# Side-chain swaps in a nanobody against a DUF2185 protein

Target, a DUF2185 domain-containing protein from Pseudomonadota: MEKWTFPDPPNVAVFLDRGIVTRGDWIAYVSHDDDDGAWQFHTSETGPVDEGDAMIVSLQSVLRRDESLLALADLPEGWHAWRTSKSSPWQRAKSRPASSNDNE

Starting nanobody: QVQLQESGGGLVQPGGSLRLSCAASGFNLSDHNLYWVRQAPEKGLEWVSTIDHKSGTTYYKDSVKGRFTVSRDNAKNTLYLQMNSLKPEDAAQYYCARARWGRPRGNKPKYRGQGTQVTVSS

The predicted pose of the binder on its target:
Amino acid sequence: MEKWTFPDPPNVAVFLDRGIVTRGDWIAYVSHDDDDGAWQFHTSETGPVDEGDAMIVSLQSVLRRDESLLALADLPEGWHAWRTSKSSPWQRAKSRPASSNDNE
Amino acid sequence: QVQLQESGGGLVQPGGSLRLSCAASGFNLSDHNLYWVRQAPEKGLEWVSTIDHKSGTTYYKDSVKGRFTVSRDNAKNTLYLQMNSLKPEDAAQYYCARARWGRPRGNKPKYRGQGTQVTVSS
Repeated sequence: MEKWTFPDPPNVAVFLDRGIVTRGDWIAYVSHDDDDGAWQFHTSETGPVDEGDAMIVSLQSVLRRDESLLALADLPEGWHAWRTSKSSPWQRAKSRPASSNDNE
Repeated sequence: QVQLQESGGGLVQPGGSLRLSCAASGFNLSDHNLYWVRQAPEKGLEWVSTIDHKSGTTYYKDSVKGRFTVSRDNAKNTLYLQMNSLKPEDAAQYYCARARWGRPRGNKPKYRGQGTQVTVSS
């Protein structure tokens, strides 16, 4: 009888970097996108991403891999979160206003 | 120009089958993750299925597992969704789309087609 604290259903489809599954990479960056409500879970890699690294999984499966994500249950659409190590607390900020100003 | 064009929808009886097609142009579908989403009237978009472009591994929403099969034909640059044992709750406008991956960007165009209607008569 797990208490589900996310506003999204446990079976909602989310994007996860496949390295988290295949290599055991830790989750370092999370976005809750404001244009379609999607969640994305990324590794600590900071360079350009390869679209082929995205896999679709259920939100509950991601939480089973990393319980620290429960701290992000209230992360609003248009926000993102990051941490500098697996043991560090999550930092968060709005992503939409800064990332949507015409700086391409 | 990147385009995705869905086809193959129609009216089917419960328990029937349909095969949807998604013809891609302007890019090689083997280089991108593609997914199927659907939208019933007055509802949001619901993810249905995806195929991992690297491994070819397929993923499905739980309610369609065992009934739907996503596949691709790289030579024809076409993605397919075989839908068997159709139920009234499967009725929706079906779209194929390229997955967006990376930082949130407000100016990135979404690549999906106009959709194809699936109707399941009770």

Numbering runs sequentially along each chain, without an antibody scheme. The site combines hydrophobic strand residues of the target (A13, F15, I56) with acidic ones (D33, D35, D36, E51) and the basic R18. All three binder CDRs reach it, along with framework W47. Every structure and outcome here is a computational prediction, with no experiment behind it.

Each trial is compared with the reference, meaning the best design so far.

## Trial 1: W101H

Binder W101, in CDR3, lies against target F15, L16, D17, Q40, H42, V49, E51 and A54, and hydrogen-bonds to the D50 backbone. With histidine there, the design underperforms in silico. No reliable pose emerges, but the smaller, more polar ring probably cannot fill the space the indole occupies.

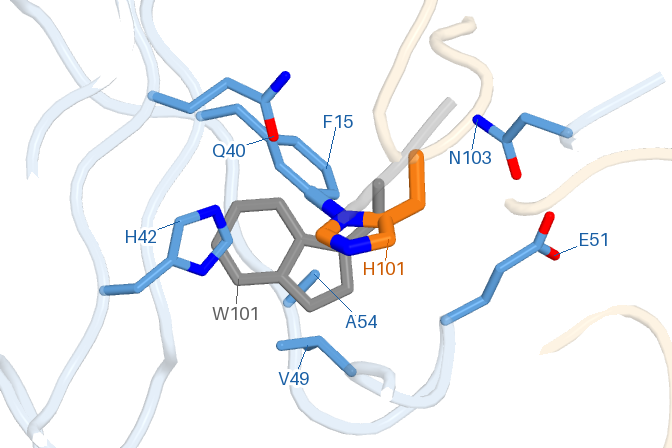
W101H, with the old side chain in gray, the new one in orange, and target residues including F15, H42 and V49 in blue. Only one of the repeated predictions is pictured each time, with dashes for its possible hydrogen bonds; some don't hold up in repeat predictions, and the text doesn't count them.

## Trial 2: R100T

In CDR3, binder R100 forms a salt bridge with target D33 and a backbone hydrogen bond to target Q40. Threonine performs about level with the reference and is not kept. The backbone bond survives, the salt bridge goes, and binder K54 ends up near the like-charged target R18. The bridge therefore looks dispensable.

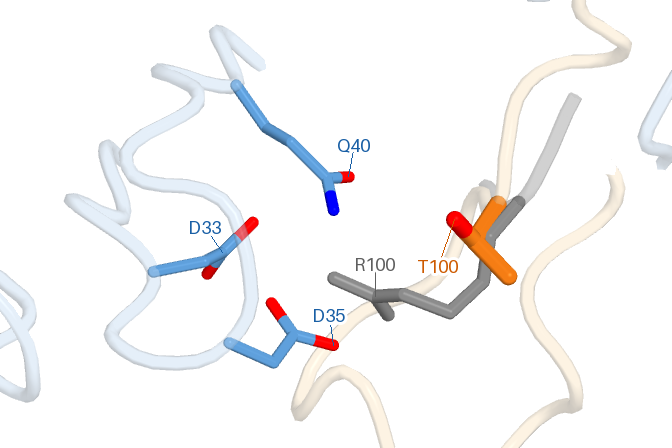
R100T beside target D33, D35 and Q40.

## Trial 3: H32Y

Binder H32, in CDR1, hydrogen-bonds to target E51. The tyrosine variant outperforms the reference in silico and takes its place. Y32 rests against E51, binder K54 picks up target G52, and binder R98 loses its salt bridge to E51. A broader ring covering the glutamate may be worth more here than those polar links.

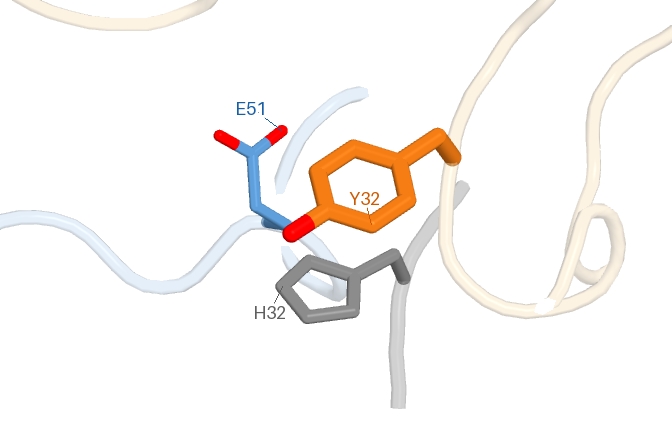
H32Y with target E51.

## Trial 4: Y59D and R105Q

Binder Y59, in CDR2, touches target I56 and V57 and hydrogen-bonds to the I56 backbone, while R105, in CDR3, bonds to the backbone of target T46. Together the swaps underperform by a wide margin, leaving no trustworthy pose. A carboxylate beside hydrophobic strand residues is a plausible cost, though either swap could be responsible.

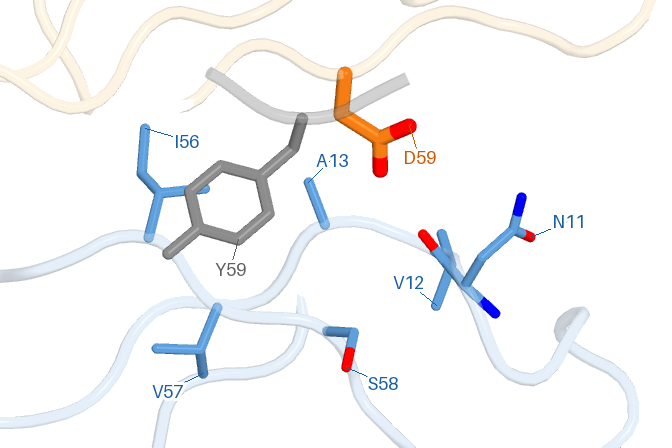
Y59D near target A13, I56, V57 and S58.

## Trial 5: K108S

Binder K108, in CDR3, has no persistent contact with the target. Serine underperforms in silico. It gains a hydrogen bond to target E51, and binder Y35 and R103 reach target F15 and H42, respectively. However, R103 leaves target T46, and binder P104 leaves target S31 and S95. The swap may rearrange the loop at a net cost.

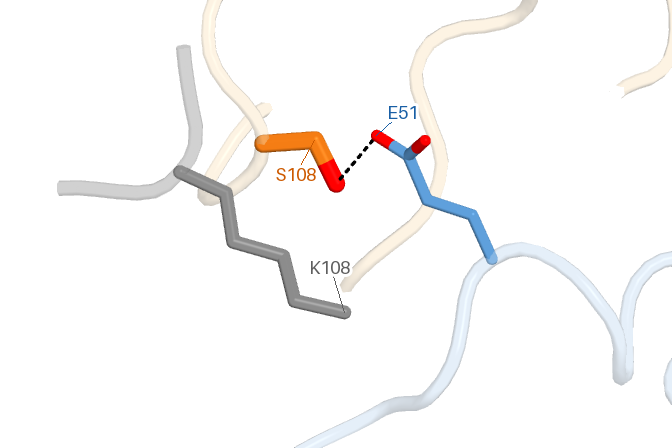
K108S and target E51, with the old binder overlaid on the new pose.

## Trial 6: R103V

Binder R103 extends from CDR3 along target Y29 and T46 and hydrogen-bonds to the backbones of target T43 and E45. The valine design falls far short of the reference. No dependable pose is predicted, but a short, branched side chain presumably lacks both the reach and the donors for that target loop.

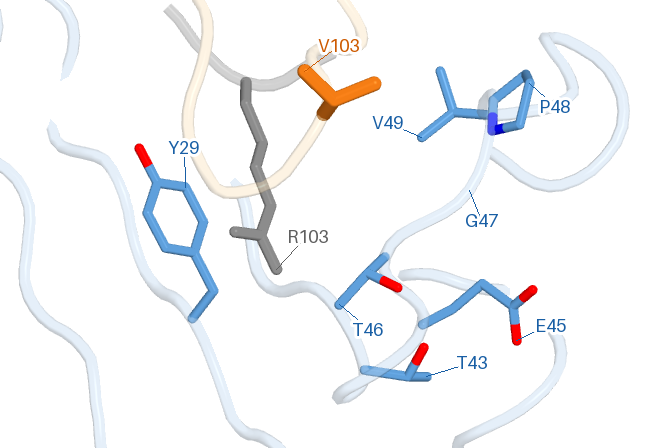
R103V with target residues including Y29, T43, E45 and T46.

## Trial 7: L29I and A99P

Binder L29, in CDR1, makes no lasting target contact, and A99, in CDR3, sits against target F15. This pair outperforms in silico, so both swaps carry forward. I29 still has no regular partner, P99 still meets F15, and binder R103 loses its bond to the target E45 backbone. The contacts do not explain the gain, and this trial cannot assign it to either swap.

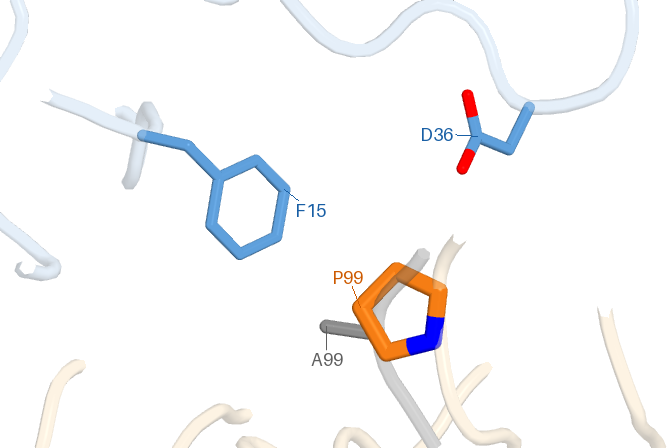
A99P beside target F15 and D36.

## Trial 8: Y59L

Binder Y59 now lies over target A13, I56 and V57, with its hydrogen bond to the I56 backbone. Leucine outperforms tyrosine in silico and joins the reference. L59 contacts target A13, V57 and S58, and the backbone of binder Y60 gains a hydrogen bond to target N11. A more compact hydrophobic side chain may let this stretch settle closer.

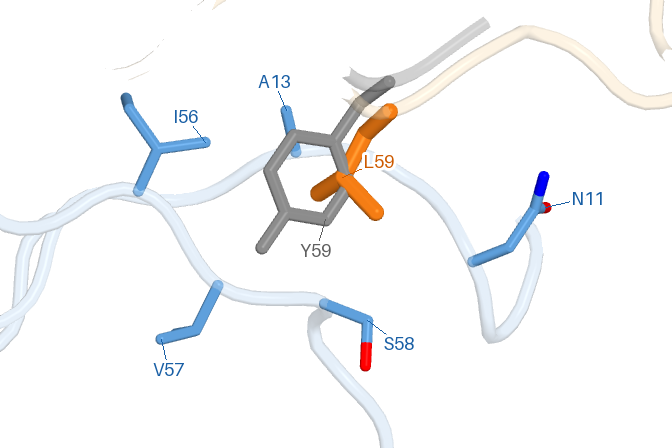
Y59L among target N11, A13, I56, V57 and S58.

## Trial 9: R103M

In the current reference, binder R103 touches target Y29 and T46 and bonds to the T43 and E45 backbones. Methionine underperforms heavily. It retains only Y29, while binder K110 adds a contact with target D36. Length and flexibility seem insufficient without the guanidinium group that donates hydrogen bonds.

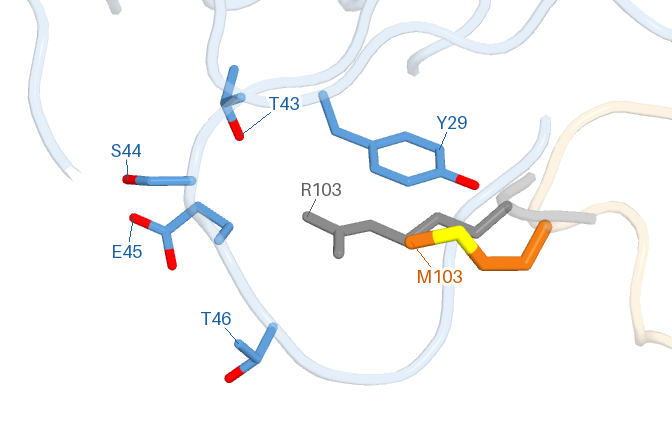
R103M with target Y29 and T43 through T46.

## Trial 10: D31N

Binder D31, in CDR1, only grazes target E51. Swapping in asparagine makes no appreciable difference in silico, and aspartate stays. N31 is just as marginal a contact, which may be why removing a negative charge near the glutamate brings no benefit.

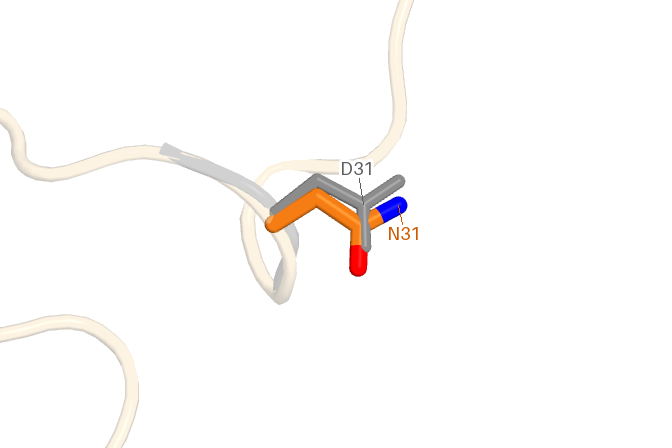
D31N, with no target residue near enough to draw.

## Trial 11: W101Y

Binder W101 is surrounded by target F15, L16, D17, Q40, H42, V49, E51, D53 and A54, and bonds to the D50 backbone. The tyrosine version underperforms by a large margin. It keeps much of the packing and hydrogen-bonds to target L16 and D17, but gives up Q40, D53 and the D50 bond.

Other contacts are traded too: binder Y35, H53 and R105 gain some, while R100, R103 and P104 lose some. The new polar bonds apparently cannot replace the fit of the larger indole.

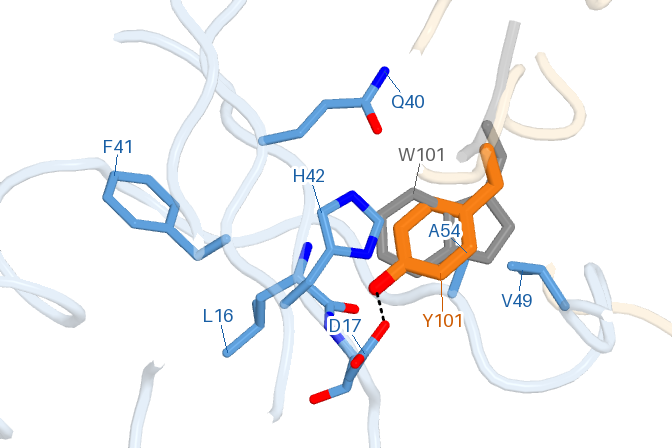
W101Y among target residues including L16, D17, H42 and V49.

## Trial 12: P99R and P104D

Both binder prolines are in CDR3, with P99 against target F15 and P104 against target Y29, S31 and S95. In silico, the double swap greatly underperforms. R99 keeps F15 and adds target A38 and a salt bridge to target D36, but D104 has no stable partner, and binder R100 loses its bridge to target D33. Losing the P104 packing is a likely cause, although the swaps are not separated.

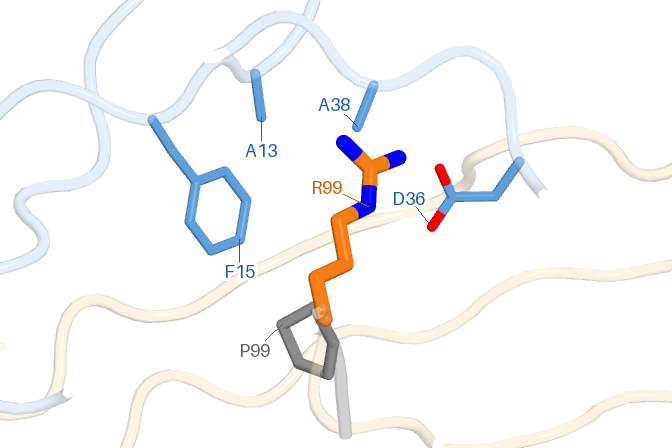
P99R with target A13, F15, D36 and A38.

## Trial 13: R103Q

Binder R103 spans target Y29 and the loop from T43 to T46. Glutamine leaves the design far below the reference. Q103 holds only Y29, and a new contact between binder Y35 and target F15 does not compensate. An amide can donate hydrogen bonds, but this shorter, neutral one seems unable to make the ones arginine does.

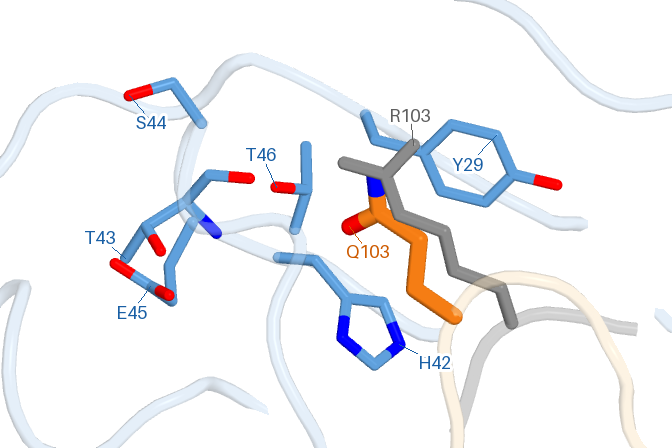
R103Q beside target Y29 and H42 through T46.

## Trial 14: W101K

Binder W101 occupies the pocket lined by target F15, H42, V49 and their neighbors. Lysine underperforms severely in silico. The nanobody adopts a different pose, in which K101 touches only target E51. Even with acidic residues nearby, a flexible cation appears to be a poor substitute for a broad aromatic ring.

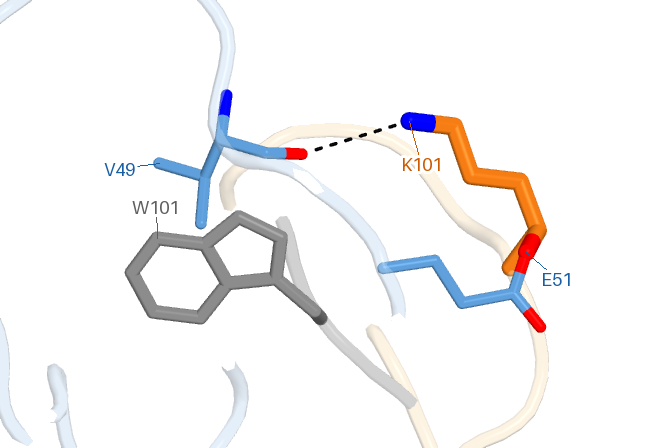
W101K with target V49 and E51, the old binder superimposed on the new pose.

## Trial 15: D52M

Binder D52, in CDR2, forms a salt bridge with target R18, touches target I56 and hydrogen-bonds to its backbone. With methionine, the design underperforms sharply. M52 finds no consistent contact and the pose moves, breaking the links from binder Y32, N33 and Y35 to target E51, A54 and D36, respectively. The short carboxylate probably helps position this whole side of the interface.

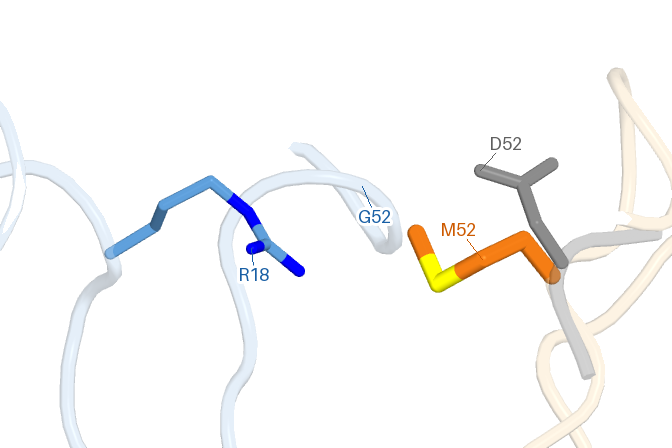
D52M near target R18 and G52, with the old binder overlaid on the new pose.

## Trial 16: P99A

Binder P99 rests on target F15, and this swap restores the starting alanine. The result roughly matches the reference, which keeps proline. A99 also touches F15, while binder Y35 loses its hydrogen bond to target D36. Proline thus seems unnecessary in this background. That hints at a role for L29I in trial 7, though it is never tested alone.

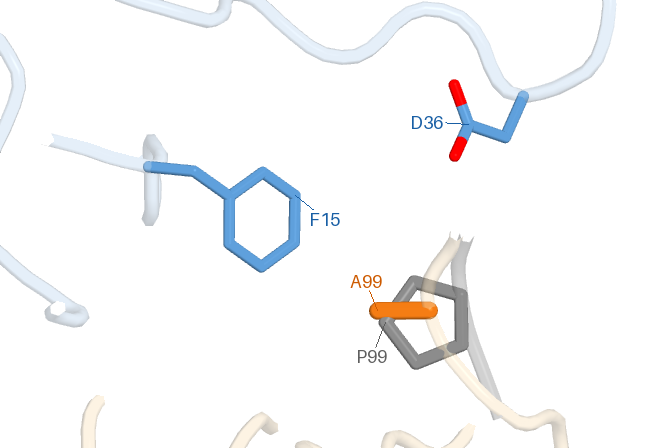
P99A next to target F15 and D36.

## Trial 17: N33L and S55T

Binder N33, in CDR1, hydrogen-bonds to the backbone of target A54 and touches target I56, while S55, in CDR2, has no regular contact. The combination underperforms in silico. L33 meets target F15, A54, M55 and I56, T55 brushes target R18, and binder Y35 gains packing. But the A54 hydrogen bond is gone, binder D52 leaves target I56, and binder W47 leaves target V12. Added hydrophobic contact may not repay the lost backbone bonds, though neither swap is isolated.

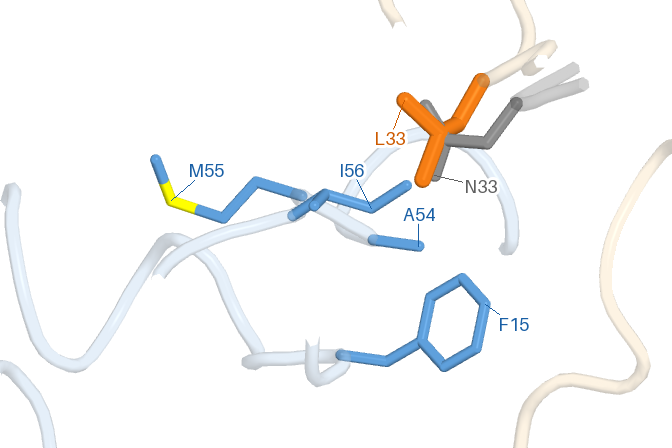
N33L with target F15, A54, M55 and I56.

## Trial 18: R103A

This swap trims binder R103, the partner of target Y29, T43, E45 and T46, to a methyl group. The design underperforms by a wide margin. A103 makes no sustained contact, the pose slips, binder R100 loses target D33, and binder P104 loses target Y29 and S31. Arginine may therefore help seat its CDR3 neighbors as well.

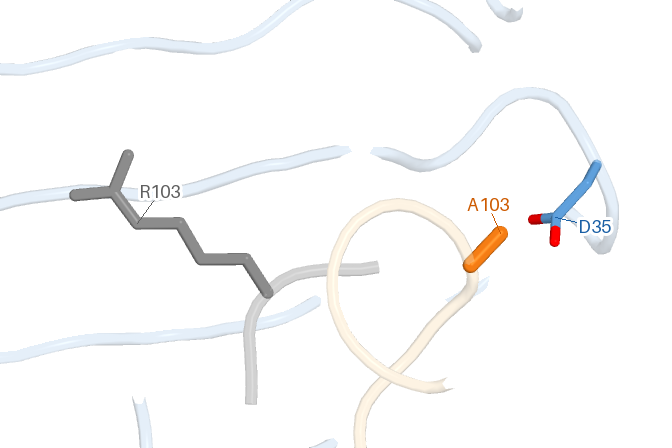
R103A and target D35, with the old binder superimposed on the new pose.

## Trial 19: L59W

Binder L59 sits against target A13, V57 and S58. Tryptophan strongly underperforms in silico. It keeps those partners and adds target I56, but the backbone bond from binder Y60 to target N11 disappears. That bond is also absent with tyrosine, suggesting that bulky rings hold the neighboring backbone away.

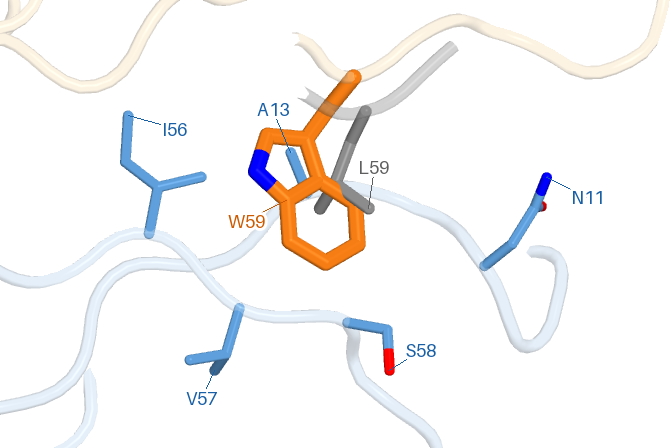
L59W among target N11, A13, I56, V57 and S58.

## The resulting design and what the target wants

The best design carries L29I, H32Y, Y59L and A99P. It far outperforms the starting nanobody in silico, with moderate confidence in its predicted interface.

Final sequence: QVQLQESGGGLVQPGGSLRLSCAASGFNISDYNLYWVRQAPEKGLEWVSTIDHKSGTTLYKDSVKGRFTVSRDNAKNTLYLQMNSLKPEDAAQYYCARPRWGRPRGNKPKYRGQGTQVTVSS

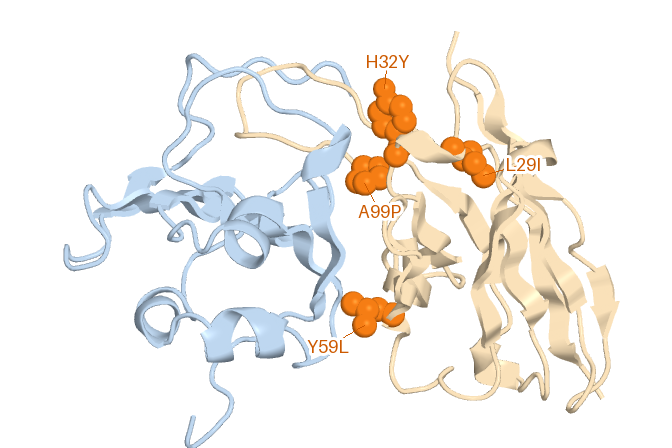
The whole final complex, with the target in pale blue, the binder in pale orange, and side chains changed from the start as orange spheres.

The predictions favor a CDR3 anchored by W101 and R103. Binder position 101 wants a large indole in the pocket around target F15, H42 and V49, where histidine, tyrosine and lysine all fall short. Position 103 wants arginine, probably because it can both lie along target Y29 and bond to the T43 and E45 backbones.

In the other binder loops, the models favor aspartate at 52 facing target R18, tyrosine at 32 against target E51, and a compact hydrophobic leucine at 59 rather than an aromatic ring. Binder N33 and P104 look worth keeping, though that evidence comes from paired swaps. Positions 31, 99 and 100 tolerate asparagine, alanine and threonine, respectively.

The predictions argue against gaining local contacts at the expense of those around the anchors. They also caution against assuming that a residue without contacts is free to change, since binder K108 has no stable partner and still does better than serine.